# Side-chain edits in a minibinder against a DUF1579 protein

This site on a bacterial DUF1579 domain-containing protein poses a mixed chemical problem. Its strands display aromatic and aliphatic side chains, while the neighbouring loops offer charges and exposed backbone. A binder has to cover the greasy surface while compensating the polar groups it takes away from water.

Target sequence: MTDREREFTEQMRNVVLIGNFTIEGRERRDGLPERYEITEVSKLEGDRWRFNARVKYGNVDVTLPVVVPMVWAGDTPMISITDFAIPGLGDEFGARVVFYDNRYAGTWDHGEYGGMMYGTIEPLAGQ

Starting design, a helical minibinder of 83 residues: FSREELKEALQKVKEKLQALLKSGKITSNSMNKILMEMMRQPVFSEDIVGEFMKIFRDNHAKGKTPAEIGQLLIEHAEKLMAQ

Computed backbone of the complex, before any changes:
């Protein structure tokens, strides 16, 4: 792994993405809250990365791996997916999300629906 | 938005879910698209949308089938309509 890849791997260990997303066609544009817990990210073969997202709802506490391609603009990583399938959750997912300076920002789509997403990257409590 | 407007919108959500169940076409995709449409409609508050989203995600994480989750979403819509 390169230095930038190692740095991203450490940055994304036990963090939460807290922010908002918008939905095109909604009159209000101030976004809806979103929260994603990431236990770790790891580089796989090629440009593929595994994001281990932690889902906590009531008594359920599971980690769901998502394998996506990442590209780099200099030292800035970006998820870049089109028509992506997440086993058990569906398909037709797309996203273009950059990660920089403890922030994330980008676009999402699911079929004919889509919008913006953005927020901060913060440590999970008890890190 | 009035109580009656919310009930009418919830009835439409319920009918879409029931149609998907009857046709055997209920999937994570079709339910996600119903949730996206709910989020676009201002009659549904963030709290109400959040309740449906929580039911969907919690029960998917528990390994429930799309049909089981769709039935739970219908029941929640009926509960809200009865209030």
């Amino acid at each position: 792994m390169t230095d930038r890849e190692r740095e991203f791997t450490e940055q994304m260990r036990n963090v939460v993405l807290i922010g908002n997303f918008t939905i095109e066609g909604r009159e209000r544009r101030d976004g809806l809250p979103e929260r994603y817990e990431i236990t770790e990210v790891s580089k796989l073969e090629g440009d593929r990365w595994r994001f281990n997202a932690r889902v906590k709802y009531g008594n359920v506490d599971v980690t769901l791996p998502v394998v996506v391609p990442m590209v780099w603009a200099g030292d800035t990583p970006m998820i870049s997916i089109t028509d992506f399938a997440i086993p058990g959750l569906g398909d037709e997912f797309g996203a273009r999300v950059v990660f920089y300076d403890n922030r994330y920002a980008g676009t999402w789509d699911h079929g004919e629906y889509g919008g913006m997403m953005y927020g901060t990257i913060e440590p999970l409590a008890g890190q | 938005f009035s109580r009656e407007e919310l009930k009418e919108a919830l009835q439409k959500v319920k009918e879409k879910l029931q149609a998907l169940l009857k046709s055997g076409k209920i999937t994570s995709n079709s339910m996600n698209k119903i949730l996206m449409e709910m989020m676009r409609q201002p009659v549904f508050s963030e709290d109400i949308v959040g309740e449906f989203m929580k039911i969907f995600r919690d029960n998917h994480a528990k390994g429930k089938t799309p049909a089981e989750i769709g039935q739970l979403l219908i029941e929640h819509a009926e509960k809200l309509m009865a209030q």

The structures and binding effects described here are all computed predictions, not experimental findings. The binder faces the target with helices 2 and 3. Each mutant is made from, and compared with, the best design so far, called the working design.

## N29R

Binder N29, on helix 2, hydrogen-bonds to target H110 and to both the side chain and backbone of D91, and rests against G90. N29R vs. the working design: predicted to be weaker. The mutant cannot be placed reliably, so its contacts are unknown. Arginine is probably too long to reproduce the amide's close-range bonds, even beside an acidic partner.

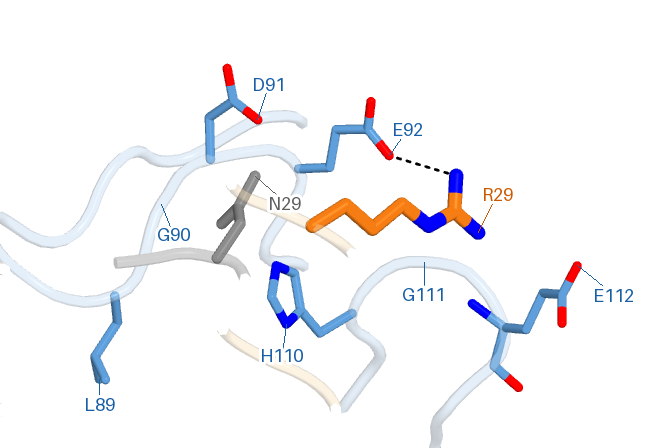
N29R near target D91 and H110, with the old side chain gray, the new one orange and target residues blue. Only one of the repeated predictions is pictured each time, with dashes for its possible hydrogen bonds; the text follows the consensus of the predictions, so the two can differ.

## S28T

Binder S28, also on helix 2, touches target L89 and hydrogen-bonds to the backbone of G88. For the S28T mutant, predicted binding stays about the same. Threonine keeps the L89 contact without the hydrogen bond, and binder R40 gains a contact with target G25. The small changes may offset each other or matter little. Serine stays.

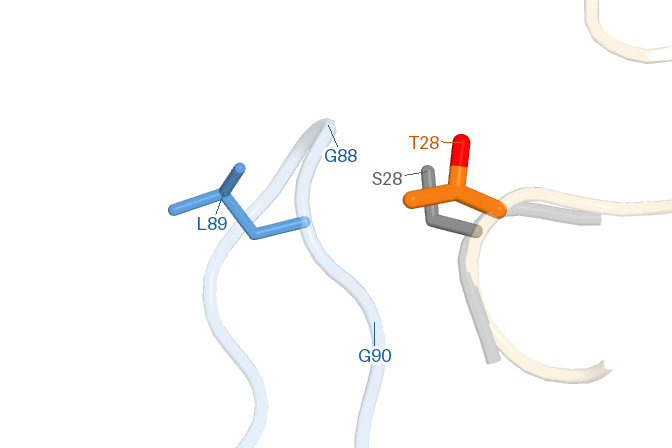
S28T beside target G88, L89 and G90.

## E37R

On helix 2, binder E37 hydrogen-bonds to target Y113. What E37R does, basically, is reduce predicted binding. No dependable structure emerges, but arginine reverses the charge and is unlikely to accept a hydrogen bond from the tyrosine hydroxyl as a carboxylate can.

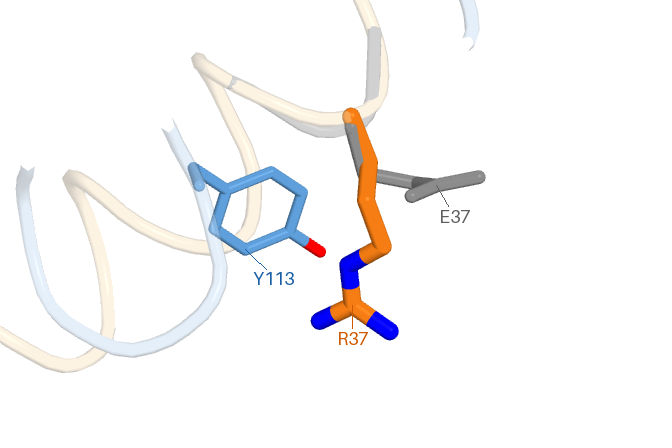
E37R laid onto the earlier design's pose, beside target Y113.

## A61K

Binder A61, on helix 3, only grazes target V60. A61K vs. the working design: weaker in the prediction. Where the lysine would sit is uncertain; a long, charged side chain may fit poorly next to this nonpolar strand residue.

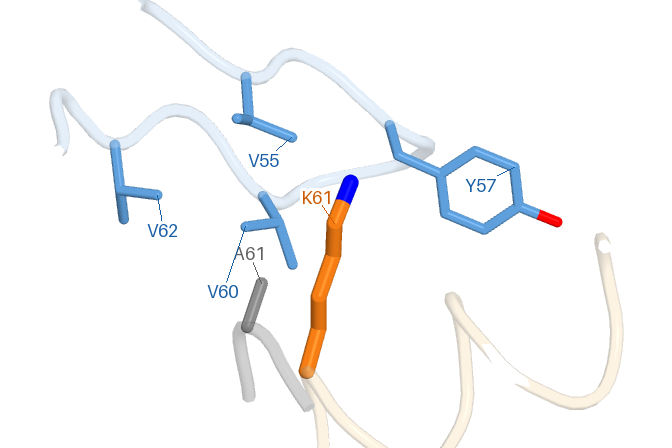
A61K near target V55, Y57, V60 and V62.

## R40P

Binder R40, on helix 2, lies against target I23 and Y113. For the R40P mutant, binding is expected to deteriorate. The model settles on no clear arrangement. Proline lacks arginine's reach and has no backbone NH for helical hydrogen bonding, so both packing and local shape could suffer.

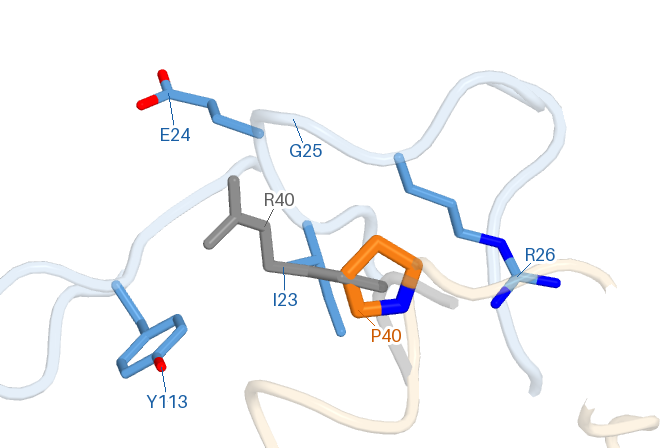
R40P laid onto the earlier design's pose, near target I23, R26 and Y113.

## N32R

Binder N32, on helix 2, hydrogen-bonds to the backbone of target L89 and touches H110. The effect of N32R is to reduce predicted binding. Its new contacts cannot be assigned with confidence, though the space between the target's loop and strand may be too tight for arginine.

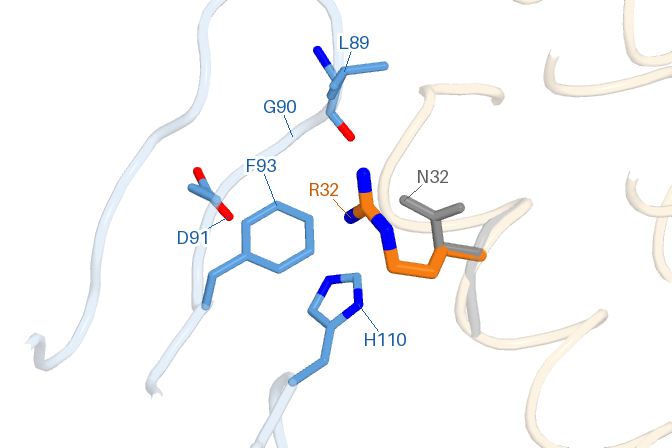
N32R laid onto the earlier design's pose, near target L89, F93 and H110.

## D58F

Binder D58, on helix 3, sits against target Y57. D58F vs. the working design: predicted to be stronger. Phenylalanine touches both Y57 and V60 of the target, while binder M36 gains target I23 and binder K54 gains target Y57. An aromatic ring likely suits this nonpolar surface better than a carboxylate, which is costly to strip of water. D58F is carried forward.

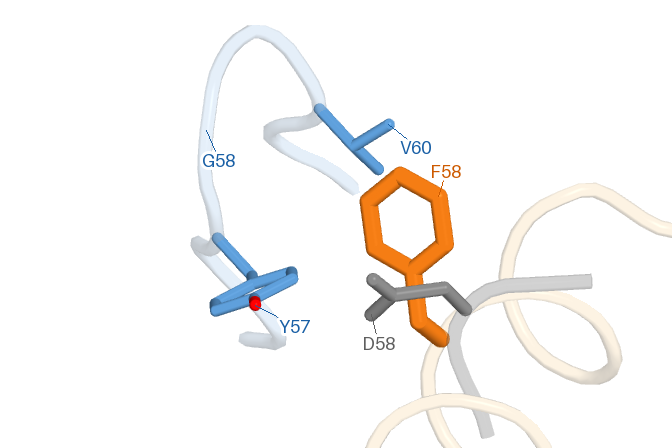
D58F beside target Y57, G58 and V60.

## N32T on the D58F design

Binder N32 now touches and hydrogen-bonds to target H110. For this N32T mutant, modelled binding deteriorates. Threonine still touches H110 but loses the hydrogen bond, and binder M36 loses target I23. In these surroundings, the shorter side chain seems to give up a polar interaction without replacing it. The working design keeps asparagine.

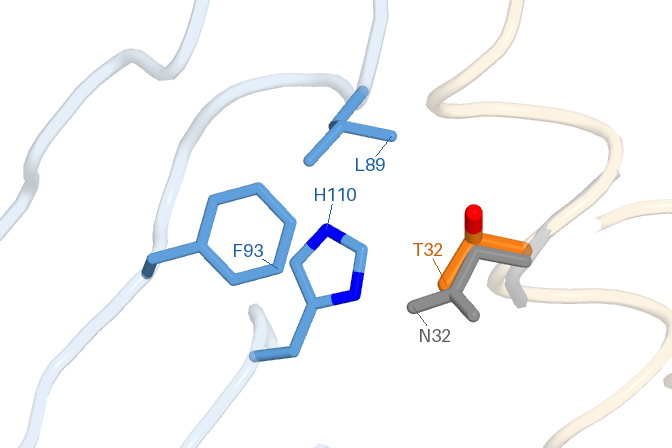
N32T among target L89, F93 and H110.

## R40K

Besides touching target I23 and Y113, binder R40 now hydrogen-bonds to the backbone of target E24. What R40K does is sharply reduce predicted binding. The mutant has no trustworthy placement. Since lysine preserves the charge, the likely requirement is arginine's reach and its flat guanidinium group, which can pack and donate hydrogen bonds at once. Proline lacks these too.

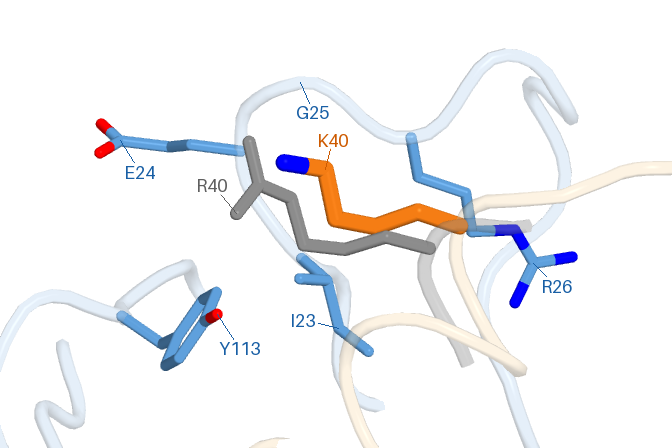
R40K near target I23, E24 and Y113.

## S28A

Binder S28 still bonds to the backbone of target G88 and leans on L89. S28A vs. the working design: roughly equivalent in the prediction. Alanine keeps the L89 contact, and binder R40 again picks up target G25. Together with S28T, this suggests that the serine's hydrogen bond adds little, perhaps because water serves equally well. The edit is not kept.

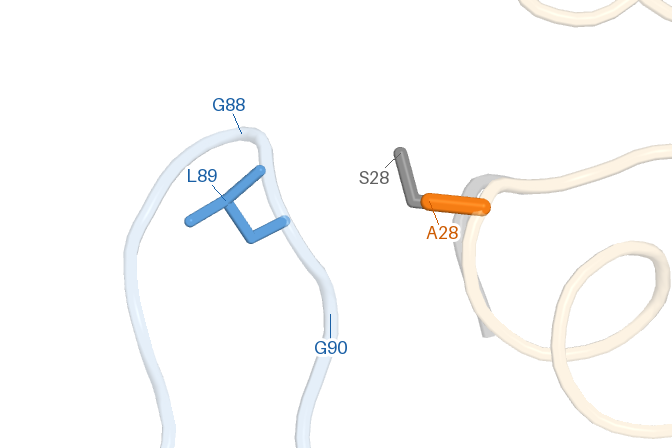
S28A beside target G88, L89 and G90.

## K54Y

Binder K54, on helix 3, rests on target Y57. For the K54Y mutant, binding is predicted to weaken. No reliable contacts are available to explain the loss. A rigid ring may not fit where a flexible lysine does, even with an aromatic partner nearby.

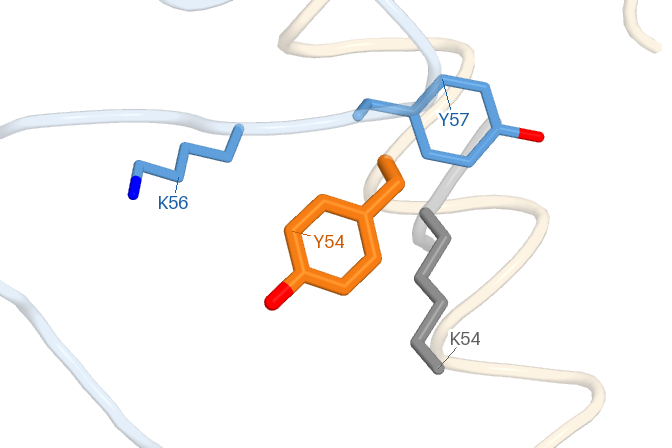
K54Y near target K56 and Y57.

## E37S

Binder E37 both hydrogen-bonds to target Y113 and lies against it. E37S, put simply, cuts predicted binding by a large margin. The bound geometry is unresolved, but serine is probably too short to reach the tyrosine. With E37R, the result points to a need for both glutamate's length and its acceptor oxygens.

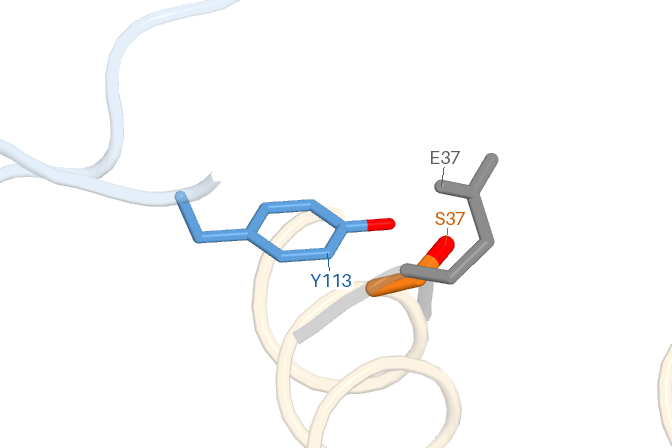
E37S beside target Y113.

## F56I

Binder F56, on helix 3, makes no consistent contact with the target. F56I vs. the working design: computed to be stronger. Isoleucine only brushes target G88 and L89. Elsewhere, binder K33 gains a salt bridge to target E112, and binder N32 and R40 reach target L89 and G25, respectively. Binder S28 loses its bond to target G88, and binder F58 and K62 lose target V60.

The benefit may be indirect, with a smaller side chain letting the helices settle differently. F56I joins D58F in the working design.

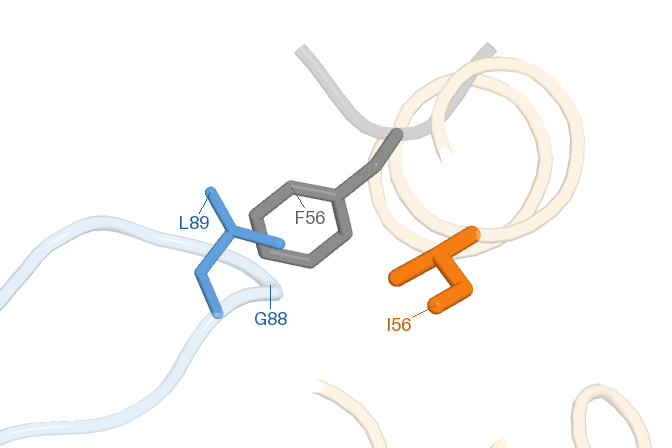
F56I near target G88 and L89.

## G50W

Binder G50, on helix 3, has only a glancing contact with target Y57. For the G50W mutant, predicted binding deteriorates. Tryptophan finds no lasting partner, although binder M36 gains target F93 and binder F58 regains target V60. These contacts do not explain the loss. Glycine stays.

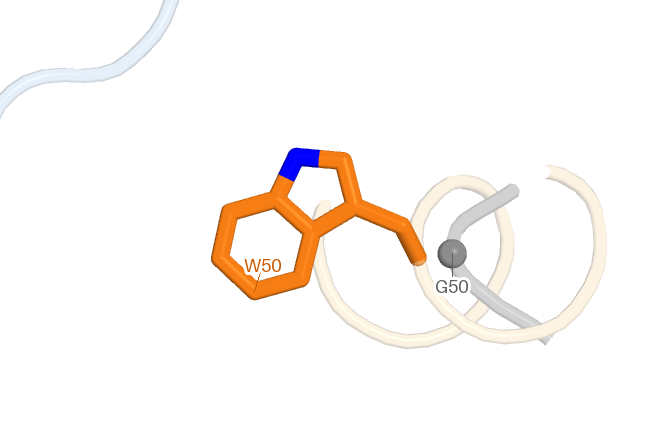
G50W, with no target residue close enough to be drawn.

## R57L

Binder R57, on helix 3, lies against target L89. What R57L does, basically, is boost predicted binding greatly. Leucine touches target V62 as well as L89, spanning strand and loop, and binder K54 gains target V60. A compact hydrocarbon probably fills this greasy space without the cost of partly burying a charge. The working design becomes F56I+R57L+D58F.

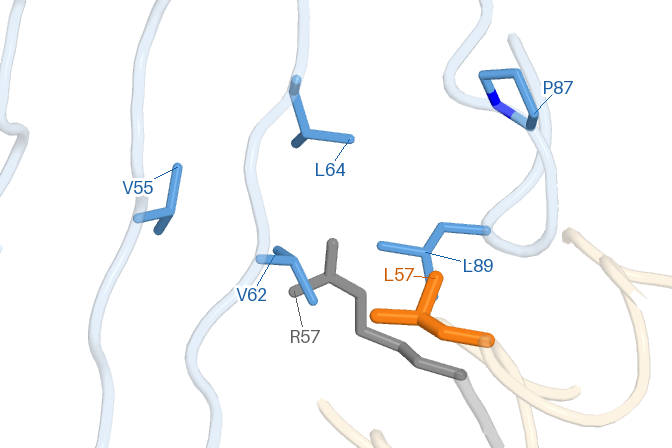
R57L among target V55, V62, L64, P87 and L89.

## N32T on the F56I+R57L+D58F design

Here binder N32 touches target L89 and H110 and hydrogen-bonds to the histidine. N32T vs. the working design: predicted to be stronger. Threonine hydrogen-bonds to the backbone of target L89 and nestles against F93 and H110. Binder M36 gains target H110 and binder P42 gains target E27, while binder N29 and H60 lose target G90 and P87, respectively.

The same edit lowers predicted binding when F56I+R57L is absent. Those changes may shift the interface enough for threonine's hydroxyl and methyl groups to find partners, though neither can be singled out. N32T is carried forward.

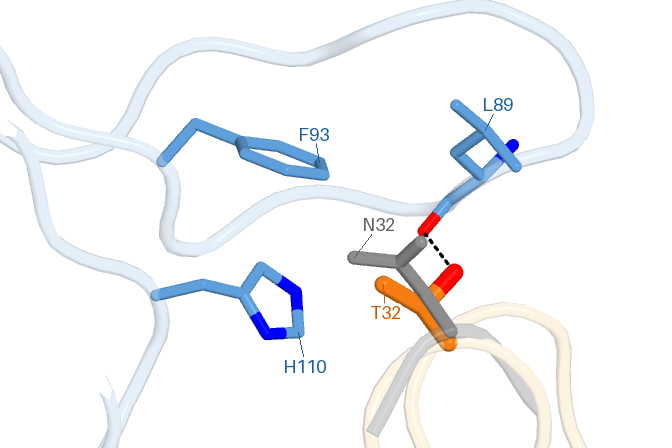
N32T with target L89, F93 and H110.

## M36I

Binder M36, on helix 2, sits among target I23, W108, H110 and Y113. For the M36I mutant, binding is expected to remain about the same. Isoleucine keeps the aromatic contacts but loses target I23, which binder M39 picks up. Binder R40 trades packing against target R26 for a hydrogen bond to the G25 backbone, and binder H60 regains target P87. The patch seems to accept either hydrophobic shape, and methionine stays.

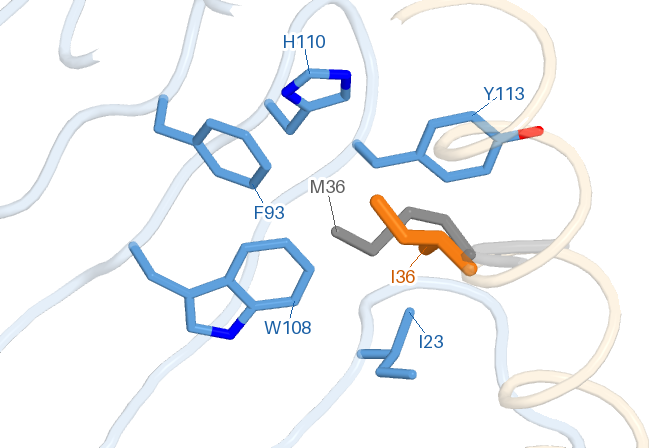
M36I among target I23, F93, W108, H110 and Y113.

## The resulting design

The best design overall is N32T+F56I+R57L+D58F, predicted to bind far better than the start and modelled with a confident interface.

Final sequence: FSREELKEALQKVKEKLQALLKSGKITSNSMTKILMEMMRQPVFSEDIVGEFMKIILFNHAKGKTPAEIGQLLIEHAEKLMAQ

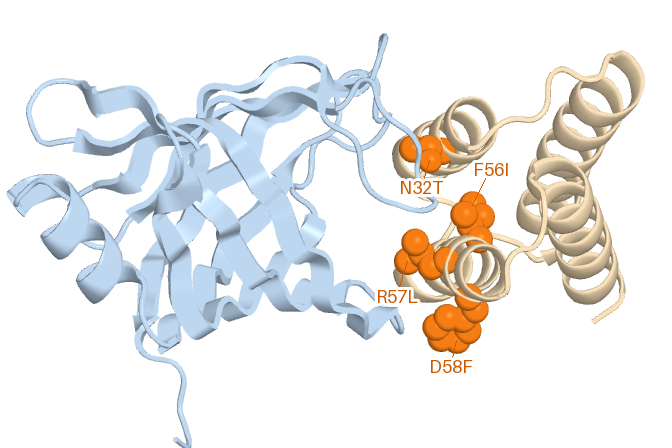
The whole final complex, with the target pale blue, the binder pale orange and the side chains that differ from the start as orange spheres.

## What this target wants from a binder

On helix 2, the predictions favor specific polar side chains: binder N29 for target D91 and H110, binder E37 for target Y113, and binder R40 for Y113 and the target loop from I23 to R26. Binder K33 adds salt bridges to target E92 and E112, though no mutant tests it. Position 36 covers the target's aromatic patch with either methionine or isoleucine, and position 28 accepts serine, threonine or alanine. Position 32 suits a small polar residue, with threonine preferred only alongside the full set of retained helix 3 edits.

On helix 3, the predictions favor well-fitted hydrophobic residues, above all leucine at binder position 57, between target V62 and L89. Isoleucine at 56 and phenylalanine at 58 also help when introduced, although neither is among the main contacts of the final complex.

The predictions argue against long, positively charged residues at binder positions 29, 32, 37 and 61, large rings at 50 and 54, and proline at 40. The steepest predicted losses come from E37S and R40K, so preserving polarity or charge appears insufficient where a contact depends on reach and shape.